The target is a bacterial archease domain-containing protein. The site considered here is mostly β-strand, taking in the N-terminal strand and a strand pair near the C-terminus, with a helix and an acidic loop at one edge. The binder is an antibody Fv, numbered sequentially along each chain. Every structure and outcome described here is computed, and none is measured.

Target sequence: MHELFEHTADLGLRATAPALDALFAEVAACLVSAMVEDPARVQPAQELQIEIAGADREFLLFDWLKELLLRFETDRMLFASFDVRVGEAGLTATVRGESFDPDRHTFAHEVKAITYHELKVIEVDGAWLAEVIVDI

Starting design: VH: EVQLVESGGGLVQPGGSLRLSCAASGFTSLLAWIHWVRQAPGKGLEWVASIFLYDGETYYADSVKGRFTISADTSKNTAYLQMNSLRAEDTAVYYCARMDFIEDVSGLQYWGQGTLVTVSS VL: DIQMTQSPSSLSASVGDRVTITCRASQSVKDYLAWYQQKPGKAPKLLIYSASSLQSGVPSRFSGSRSGTDFTLTISSLQPEDFATYYCQQNFLNPWTFGQGTKVEIK

Predicted complex (target, then binder):
């Protein structure tokens, strides 16, 4: 489950999941929901592989979201699904999406950057919680 | 067998104070929102305040900011609404409600029975 | 704050009628919209979450849909126990605001 929250002039992403793999997928879905009005209209038409090194969970989450944002900024790529495997030395992911199509997709927020502000990945009550502030 | 029970309602004069309690049982997660929602006699629902139990993050309706304080004591499974500088327009049934963030249901699933607050001379 | 405007404020219908209640958000709330039923003297009950997902134990005659910032609660065949007031609520951004309510009366 994920939600958005207001943080001063910026926007917060919050997600929970039973495992780290699912958490990283859920935060990615949350990012897409911040960027477009109707994430369900993003089709899983194209597939790509992402590999990110890093042992620190919080910096790994930052780099994960930054990679997705970079793909949008450079290729206008929006993502519909995320198959993520988080290990001790990094993550691998299969992501599926499509290029932005103004007939099908409507922007919500212009996400300018992922930030380190209040960045967390923690285990609480047998589940995982992530929170990230993004610049808009 | 989860339950929310409000208490602490009553008659109070304008300018007075009351503290409402919301006792929870059968819940185990701090990844949850507690809300206070009020309903004036014959009127609709009005959101009042929220708290995220894990970190104590709070939000307030403009109509109560500076007068009301939401808090929680997670060791007692109880949330509170401290109401100060009460006005006649604060007269309502006050409900506590809960959304468990990990249950993947984006809505207020759990509600108490309500407690009546009457602000009158 | 995000304003939620419900329409109509009240209606009367017969058992078996199809009833439609609408709710409009003042800005996008995505699918973060819930519908509640409240009977006199009772706490509200969650019917629909995420715009269209049916809460467990709610009869299948209830459904929800979204078109942009317009949301619809539909009761496909009104039953006597559906006499109640219905509220929408957005839970996209705090404050999580309610609509003003729609009272459904059985003729």
């Amino acid at each position: 489950m994920h939600e958005l929250f207001e943080h001063t002039a910026d926007l917060g992403l919050r997600a929970t999941a039973p495992a780290l793999d699912a958490l990283f997928a859920e935060v990615a879905a949350c990012l897409v929901s911040a960027m477009v009005e109707d994430p369900a209209r993003v089709q899983p038409a194209q597939e790509l592989q992402i590999e990110i090194a890093g042992a620190d969970r919080e910096f790994l989450l930052f780099d994960w979201l930054k990679e997705l944002l970079l793909r949008f900024e450079t290729d206008r790529m929006l993502f519909a699904s995320f198959d993520v495997r988080v290990g001790e030395a990094g993550l691998t992911a299969t992501v599926r999406g499509e290029s932005f199509d103004p007939d099908r997709h409507t922007f919500a927020h212009e996400v300018k950057a992922i930030t380190y502000h209040e960045l967390k990945v923690i285990e609480v009550d047998g589940a995982w919680l992530a929170e990230v502030i993004v610049d808009i | 067998e989860v339950q929310l029970v409000e208490s602490g309602g009553g008659l109070v004069q304008p300018g007075g104070s009351l503290r409402l309690s919301c006792a929870a049982s059968g819940f185990t997660s701090l990844l949850a929102w507690i809300h206070w929602v009020r309903q004036a006699p014959g009127k609709g629902l009005e959101w009042v305040a929220s708290i995220f139990l894990y970190d104590g993050e709070t939000y307030y309706a403009d109509s109560v900011k500076g007068r009301f304080t939401i808090s929680a004591d997670t060791s007692k499974n109880t949330a509170y609404l401290q109401m100060n500088s009460l006005r006649a327009e604060d007269t309502a049934v006050y409900y506590c409600a809960r959304m468990d963030f990990i249950e993947d249901v984006s809505g207020l699933q759990y509600w108490g029975q309500g407690t009546l607050v009457t602000v009158s001379s | 704050d995000i304003q939620m405007t419900q329409s109509p404020s009240s209606l009367s219908a017969s058992v078996g009628d199809r009833v439609t209640i609408t709710c409009r958000a003042s800005q996008s709330v995505k699918d973060y919209l819930a519908w509640y039923q409240q009977k006199p003297g009772k706490a509200p009950k969650l019917l629909i979450y995420s715009a269209s997902s049916l809460q467990s134990g709610v009869p299948s005659r209830f459904s929800g849909s979204r078109s942009g910032t317009d949301f619809t609660l539909t009761i496909s065949s009104l039953q006597p126990e559906d006499f109640a007031t219905y509220y929408c609520q957005q839970n996209f951004l705090n404050p999580w605001t309610f609509g003003q309510g729609t009272k459904v009366e059985i003729k």

Each mutant is made from, and compared with, the template, meaning the best design so far. Residues labelled heavy-chain or light-chain, and all edited residues, belong to the antibody; the contact partners named are the target's.

## Mutant 1: light-chain loops L1 and L3

I'd call light-chain S28R/F92Y/L93N a heavy loser for predicted binding. In the template, light-chain S28 hydrogen-bonds to E37, while light-chain F92 and L93 rest against L4 and E6. The mutant has no reliable docking arrangement, so its contacts are unknown. Making the L3 loop more polar may weaken its nonpolar contact with the N-terminal strand, but no single edit can be blamed.

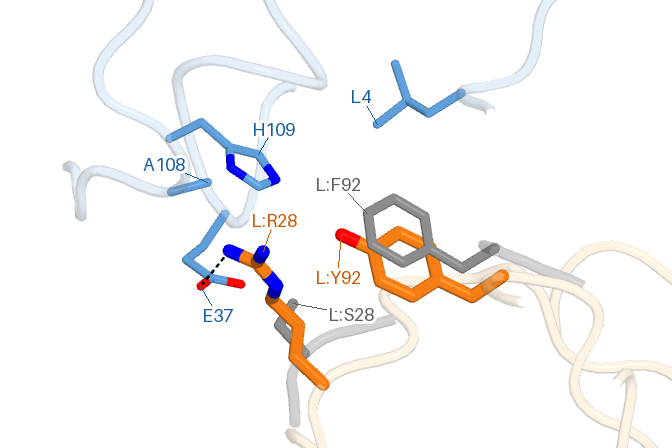
Light-chain S28R and F92Y near target L4, E37, A108 and H109, with old side chains gray, new ones orange and target residues blue. Throughout, dashed lines are the polar contacts of just the one model drawn; the discussion ignores those that don't recur across predictions.

## Mutant 2: heavy-chain position 101

With heavy-chain F101M, interaction with the target is predicted to be strongly favoured. The phenylalanine in loop H3 lies across M1, H2, E3, R14, A15 and T16. Methionine gives up H2 and A15, keeps the rest and adds a backbone hydrogen bond to T16, which heavy-chain L31 now also touches. A slimmer, flexible side chain probably lets the loop settle closer to the strand. This mutant becomes the template.

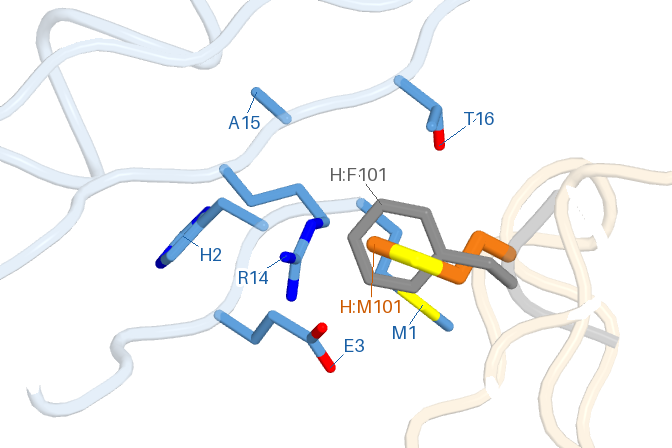
Heavy-chain F101M among target M1, H2, E3, R14, A15 and T16.

## Mutant 3: loops H1, H2 and L1

Following heavy-chain L31R/Y54I and light-chain D31L, the binder is expected to bind much more weakly. Heavy-chain L31 and Y54 together cover the hydrophobic patch of I122, V124 and L129, and light-chain D31 sits near the like-charged D38. No dependable model of the new complex emerges. Placing a charge on the patch while removing an aromatic ring plausibly outweighs any relief of repulsion.

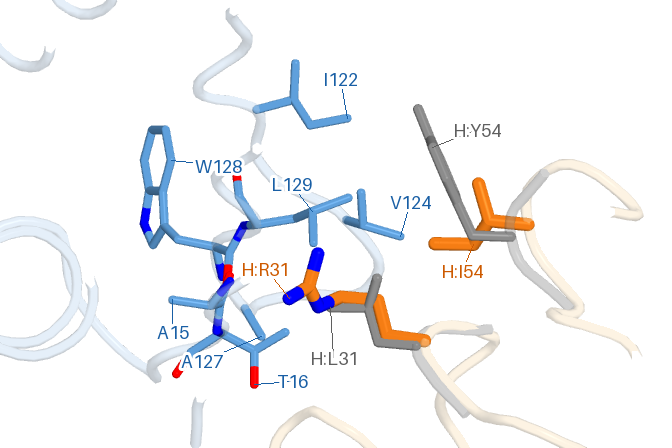
Heavy-chain L31R and Y54I, overlaid on the template's pose, near target T16, I122, V124 and L129.

## Mutant 4: light-chain position 32

The light-chain Y32W variant is predicted to bind about as well as the template. Tyrosine only grazes H2, E3, L4 and S33, whereas the larger indole packs against H2 and S33. The added contact brings no evident benefit, and the edit is not kept.

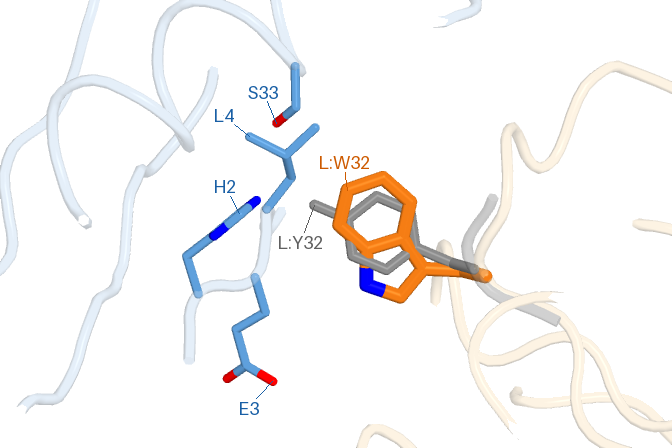
Light-chain Y32W beside target H2, E3, L4 and S33.

## Mutant 5: heavy-chain loops H1 and H2

For heavy-chain L30F/D55E/Y59R, the computed verdict is a loss. Position 30 keeps its backbone hydrogen bond to D125, and position 59 remains marginal, brushing F5 as well as E6. The longer acid at 55 reaches K120 to form a salt bridge, but stays close to E131. Lingering repulsion may offset the new ion pair, though the contacts do not really explain the decline.

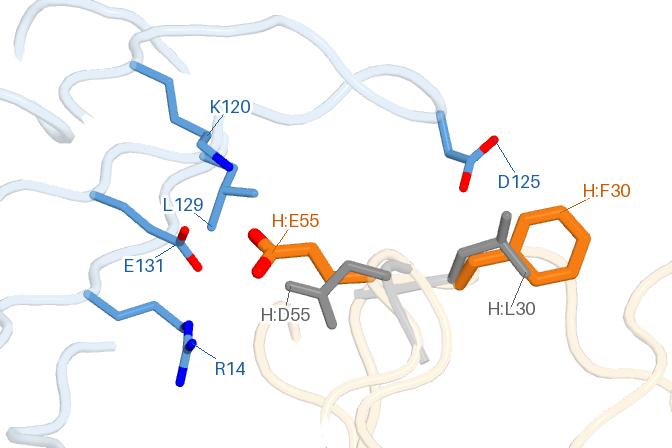
Heavy-chain D55E and L30F with target R14, K120, D125, L129 and E131.

## Mutant 6: light-chain position 32

I'd call light-chain Y32L neutral for predicted binding. Leucine loses even the tyrosine's glancing contacts, while nearby light-chain K30 picks up a hydrogen bond to the V36 backbone. Since larger and smaller side chains fare alike, position 32 seems to contribute little. The template stands.

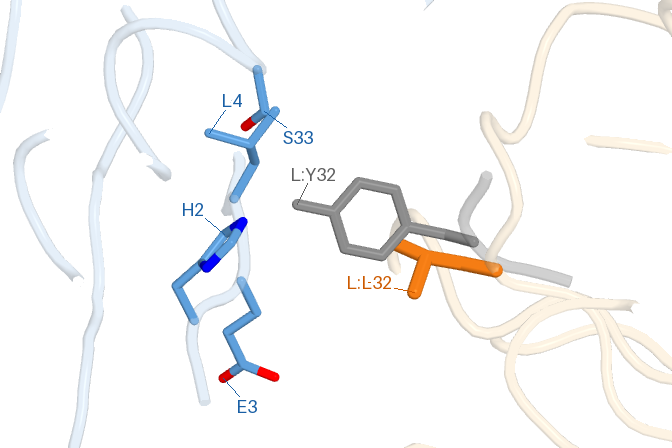
Light-chain Y32L beside target H2, E3, L4 and S33.

## Mutant 7: light-chain position 30

Under light-chain K30L, the modelled interaction is disfavoured. In this template the lysine lies against S33 and A34; leucine lies against S33 and E37. Heavy-chain E57 also comes close to the like-charged E131. A likely cost is the removal of a positive, hydrogen-bonding group from beside the acidic E37 and D38.

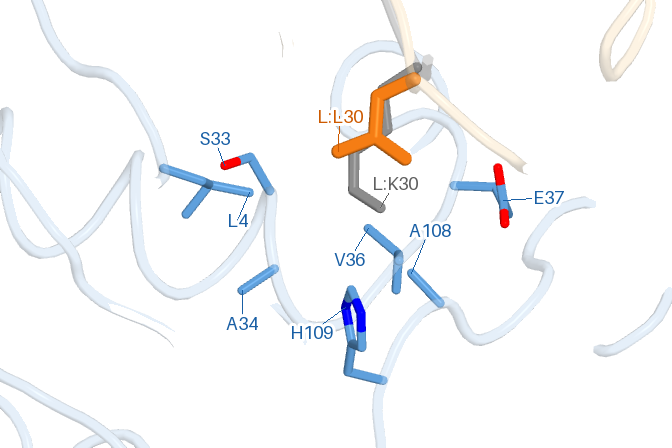
Light-chain K30L near target S33, A34, V36 and E37.

## Mutant 8: loops H3 and L3

Following heavy-chain I102L and light-chain F92L/L93F, the binder is predicted to bind much more strongly. Isoleucine at 102 only skims T16 and A127, but leucine, branching farther from the backbone, packs against both and against A17. In L3, leucine at 92 keeps the contact with L4, and phenylalanine at 93 extends its position's reach from F5 and E6 to L4 and L11.

Heavy-chain F52 also gains contact with L129, although heavy-chain E57 sits near E131. Better nonpolar fit is the probable explanation, but the credit cannot be divided among the edits. All three pass into the new template.

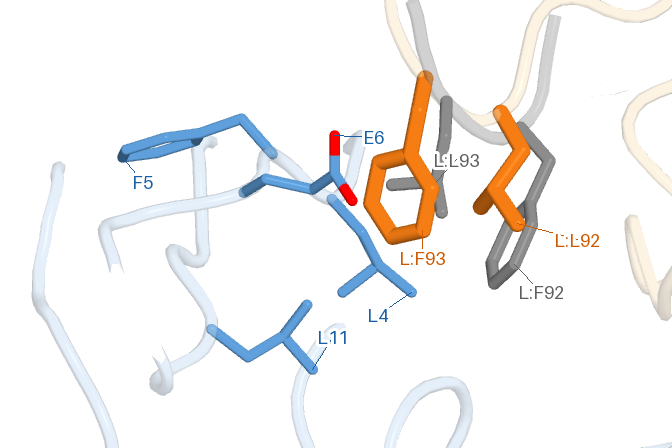
Light-chain L93F and F92L against target L4, F5, E6 and L11.

## Mutant 9: loops H1, H2 and L3

The variant with heavy-chain L31I/Y54F and light-chain L92Q is expected to bind far worse. Both heavy-chain replacements keep their partners on the hydrophobic patch, while the glutamine nearly loses touch with L4. Heavy-chain F52 leaves L129 and heavy-chain L102 leaves A17.

Heavy-chain S29 gains a hydrogen bond to D125, light-chain K30 packs against S33, and heavy-chain E57 moves away from E131, yet these do not compensate. The pattern suggests loosened hydrophobic packing, with no edit isolated as the cause.

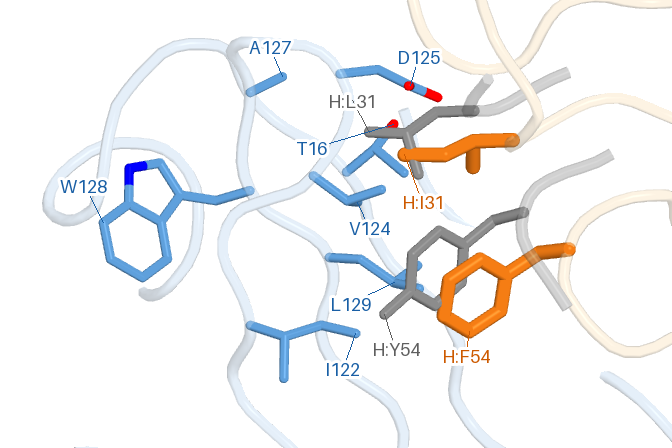
Heavy-chain L31I and Y54F near target T16, I122, V124 and L129.

## Mutant 10: light-chain position 32

For light-chain Y32W on the present template, the computed verdict is neutral. Tryptophan replaces faint contacts with H2, E3 and S33 by firmer packing against H2. Extra bulk again makes no clear difference, and tyrosine stays.

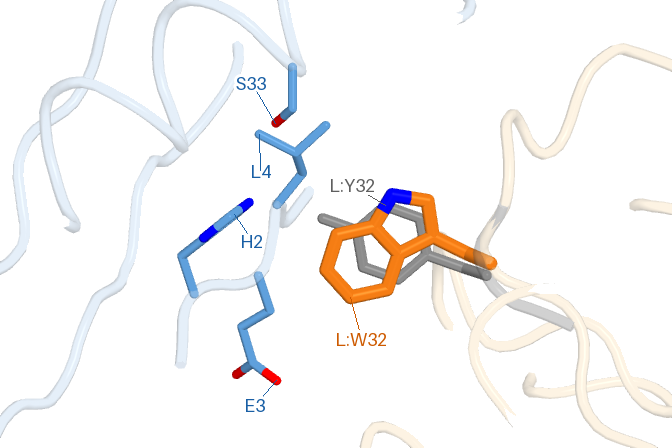
Light-chain Y32W with target H2, E3, L4 and S33.

## Mutant 11: loops H2 and L1

I'd call heavy-chain G56D with light-chain K30L/Y32W a loser for predicted binding, by a wide margin. Neither residue at 56 makes a lasting contact, and the tryptophan packs against H2 and E3. The template's lysine now packs against L4 and hydrogen-bonds to the S33 backbone; leucine loses both and meets E37. Because Y32W is neutral alone and K30L has already proved costly, the lysine is the leading suspect, though replacing glycine could also strain loop H2.

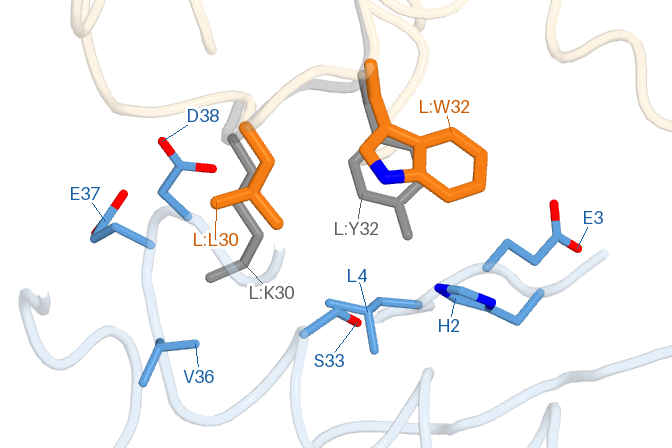
Light-chain K30L and Y32W near target H2, E3, L4, S33 and E37.

## Mutant 12: heavy-chain position 106

With heavy-chain S106D, the modelled interaction is essentially unaffected. Aspartate packs against M1, which serine hardly reaches, but forms no salt bridge, and heavy-chain F52 loses its contact with L129. These small changes may cancel, and the edit is not carried forward.

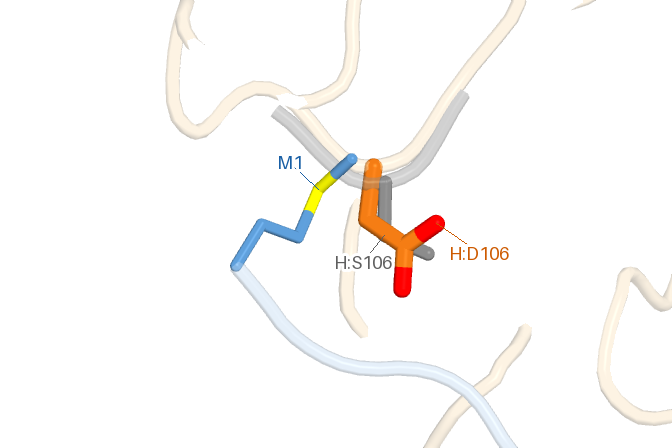
Heavy-chain S106D beside target M1.

## Mutant 13: light-chain position 30

Following light-chain K30L alone, the present template is predicted to bind much more weakly. The L4 contact and the hydrogen bond to the S33 backbone again give way to packing against E37. This edit is therefore enough to produce a loss like that of mutant 11. Lysine probably suits the spot because it offers both a long nonpolar stem and a charged tip near an acidic loop.

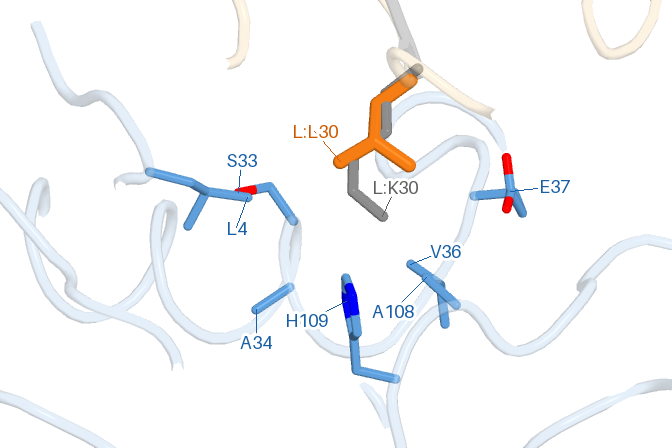
Light-chain K30L near target L4, S33, V36 and E37.

## Mutant 14: loops H2 and L3

The variant with heavy-chain F52I/Y54M and light-chain F93L binds far worse in the prediction, and cannot be placed on the target with confidence. It removes the rings covering R14 and L129, the I122–V124–L129 patch, and the surface around F5 and L11. Earlier templates dock with leucine at light-chain 93, which points toward the H2 edits or the combination. Hydrophobicity without the matching shape may be insufficient.

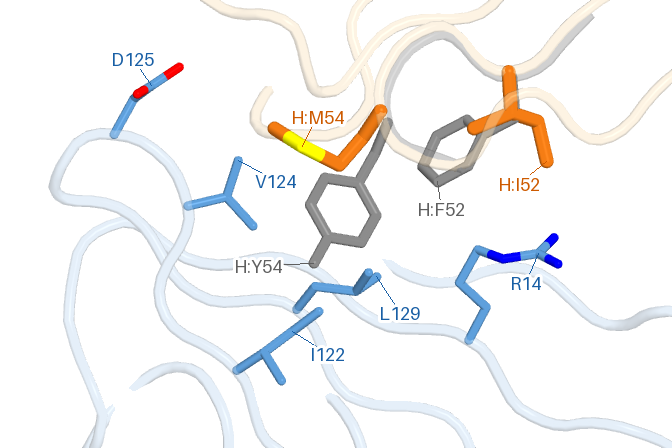
Heavy-chain Y54M and F52I, overlaid on the template's pose, near target R14, I122, V124 and L129.

## Mutant 15: light-chain position 31

For light-chain D31N, the computed verdict is neutral. The amide turns a like-charge approach to D38 into a hydrogen bond. The contacts do not explain why this brings no gain, although water may screen charges at this edge. The edit is not kept.

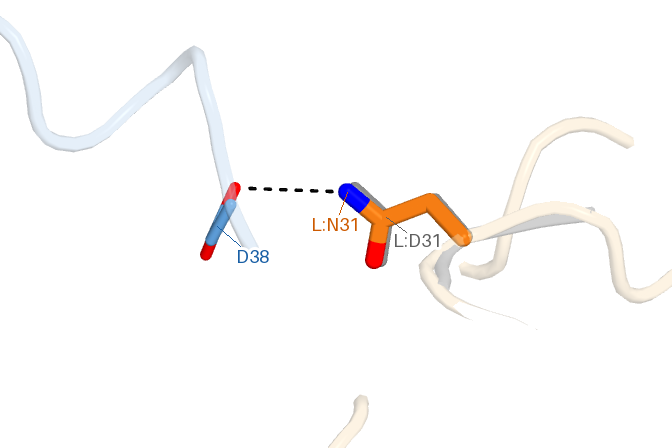
Light-chain D31N beside target D38.

## The resulting design

The best design is mutant 8, which carries heavy-chain F101M/I102L and light-chain F92L/L93F. It is predicted to bind far better than the starting design, with a confidently modelled interface.

Final sequence: VH: EVQLVESGGGLVQPGGSLRLSCAASGFTSLLAWIHWVRQAPGKGLEWVASIFLYDGETYYADSVKGRFTISADTSKNTAYLQMNSLRAEDTAVYYCARMDMLEDVSGLQYWGQGTLVTVSS VL: DIQMTQSPSSLSASVGDRVTITCRASQSVKDYLAWYQQKPGKAPKLLIYSASSLQSGVPSRFSGSRSGTDFTLTISSLQPEDFATYYCQQNLFNPWTFGQGTKVEIK

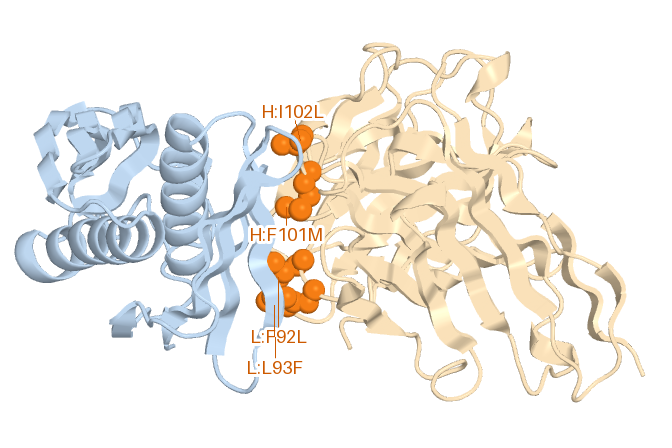
The whole final complex, with the target pale blue, the binder pale orange and side chains that differ from the start as orange spheres.

## What the target wants

The predictions favour closely fitted nonpolar side chains across the target's strands. The best-supported choice is a flexible methionine at heavy-chain 101, whose backbone bonds to T16. Leucine at heavy-chain 102, leucine at light-chain 92 and phenylalanine at light-chain 93 are favoured as a set, covering T16, A17 and A127 on one side and L4, F5 and L11 on the other. Heavy-chain L31, F52 and Y54 cover I122, V124 and L129 and are best retained, though they are only ever changed in combinations.

Among polar residues, the predictions favour lysine at light-chain 30, beside S33 and the acidic loop. The final model also holds salt bridges from heavy-chain E57 to R14 and light-chain R66 to E37, and a hydrogen bond from heavy-chain W33 to E3, none of them tested by an edit. The edits tried at light-chain 31 and 32 and heavy-chain 106 offer little on their own.

The predictions argue against leucine at light-chain 30 and, less directly, against polar residues at light-chain 92 and 93, a charge on the hydrophobic patch, and removal of the aromatic rings from loop H2.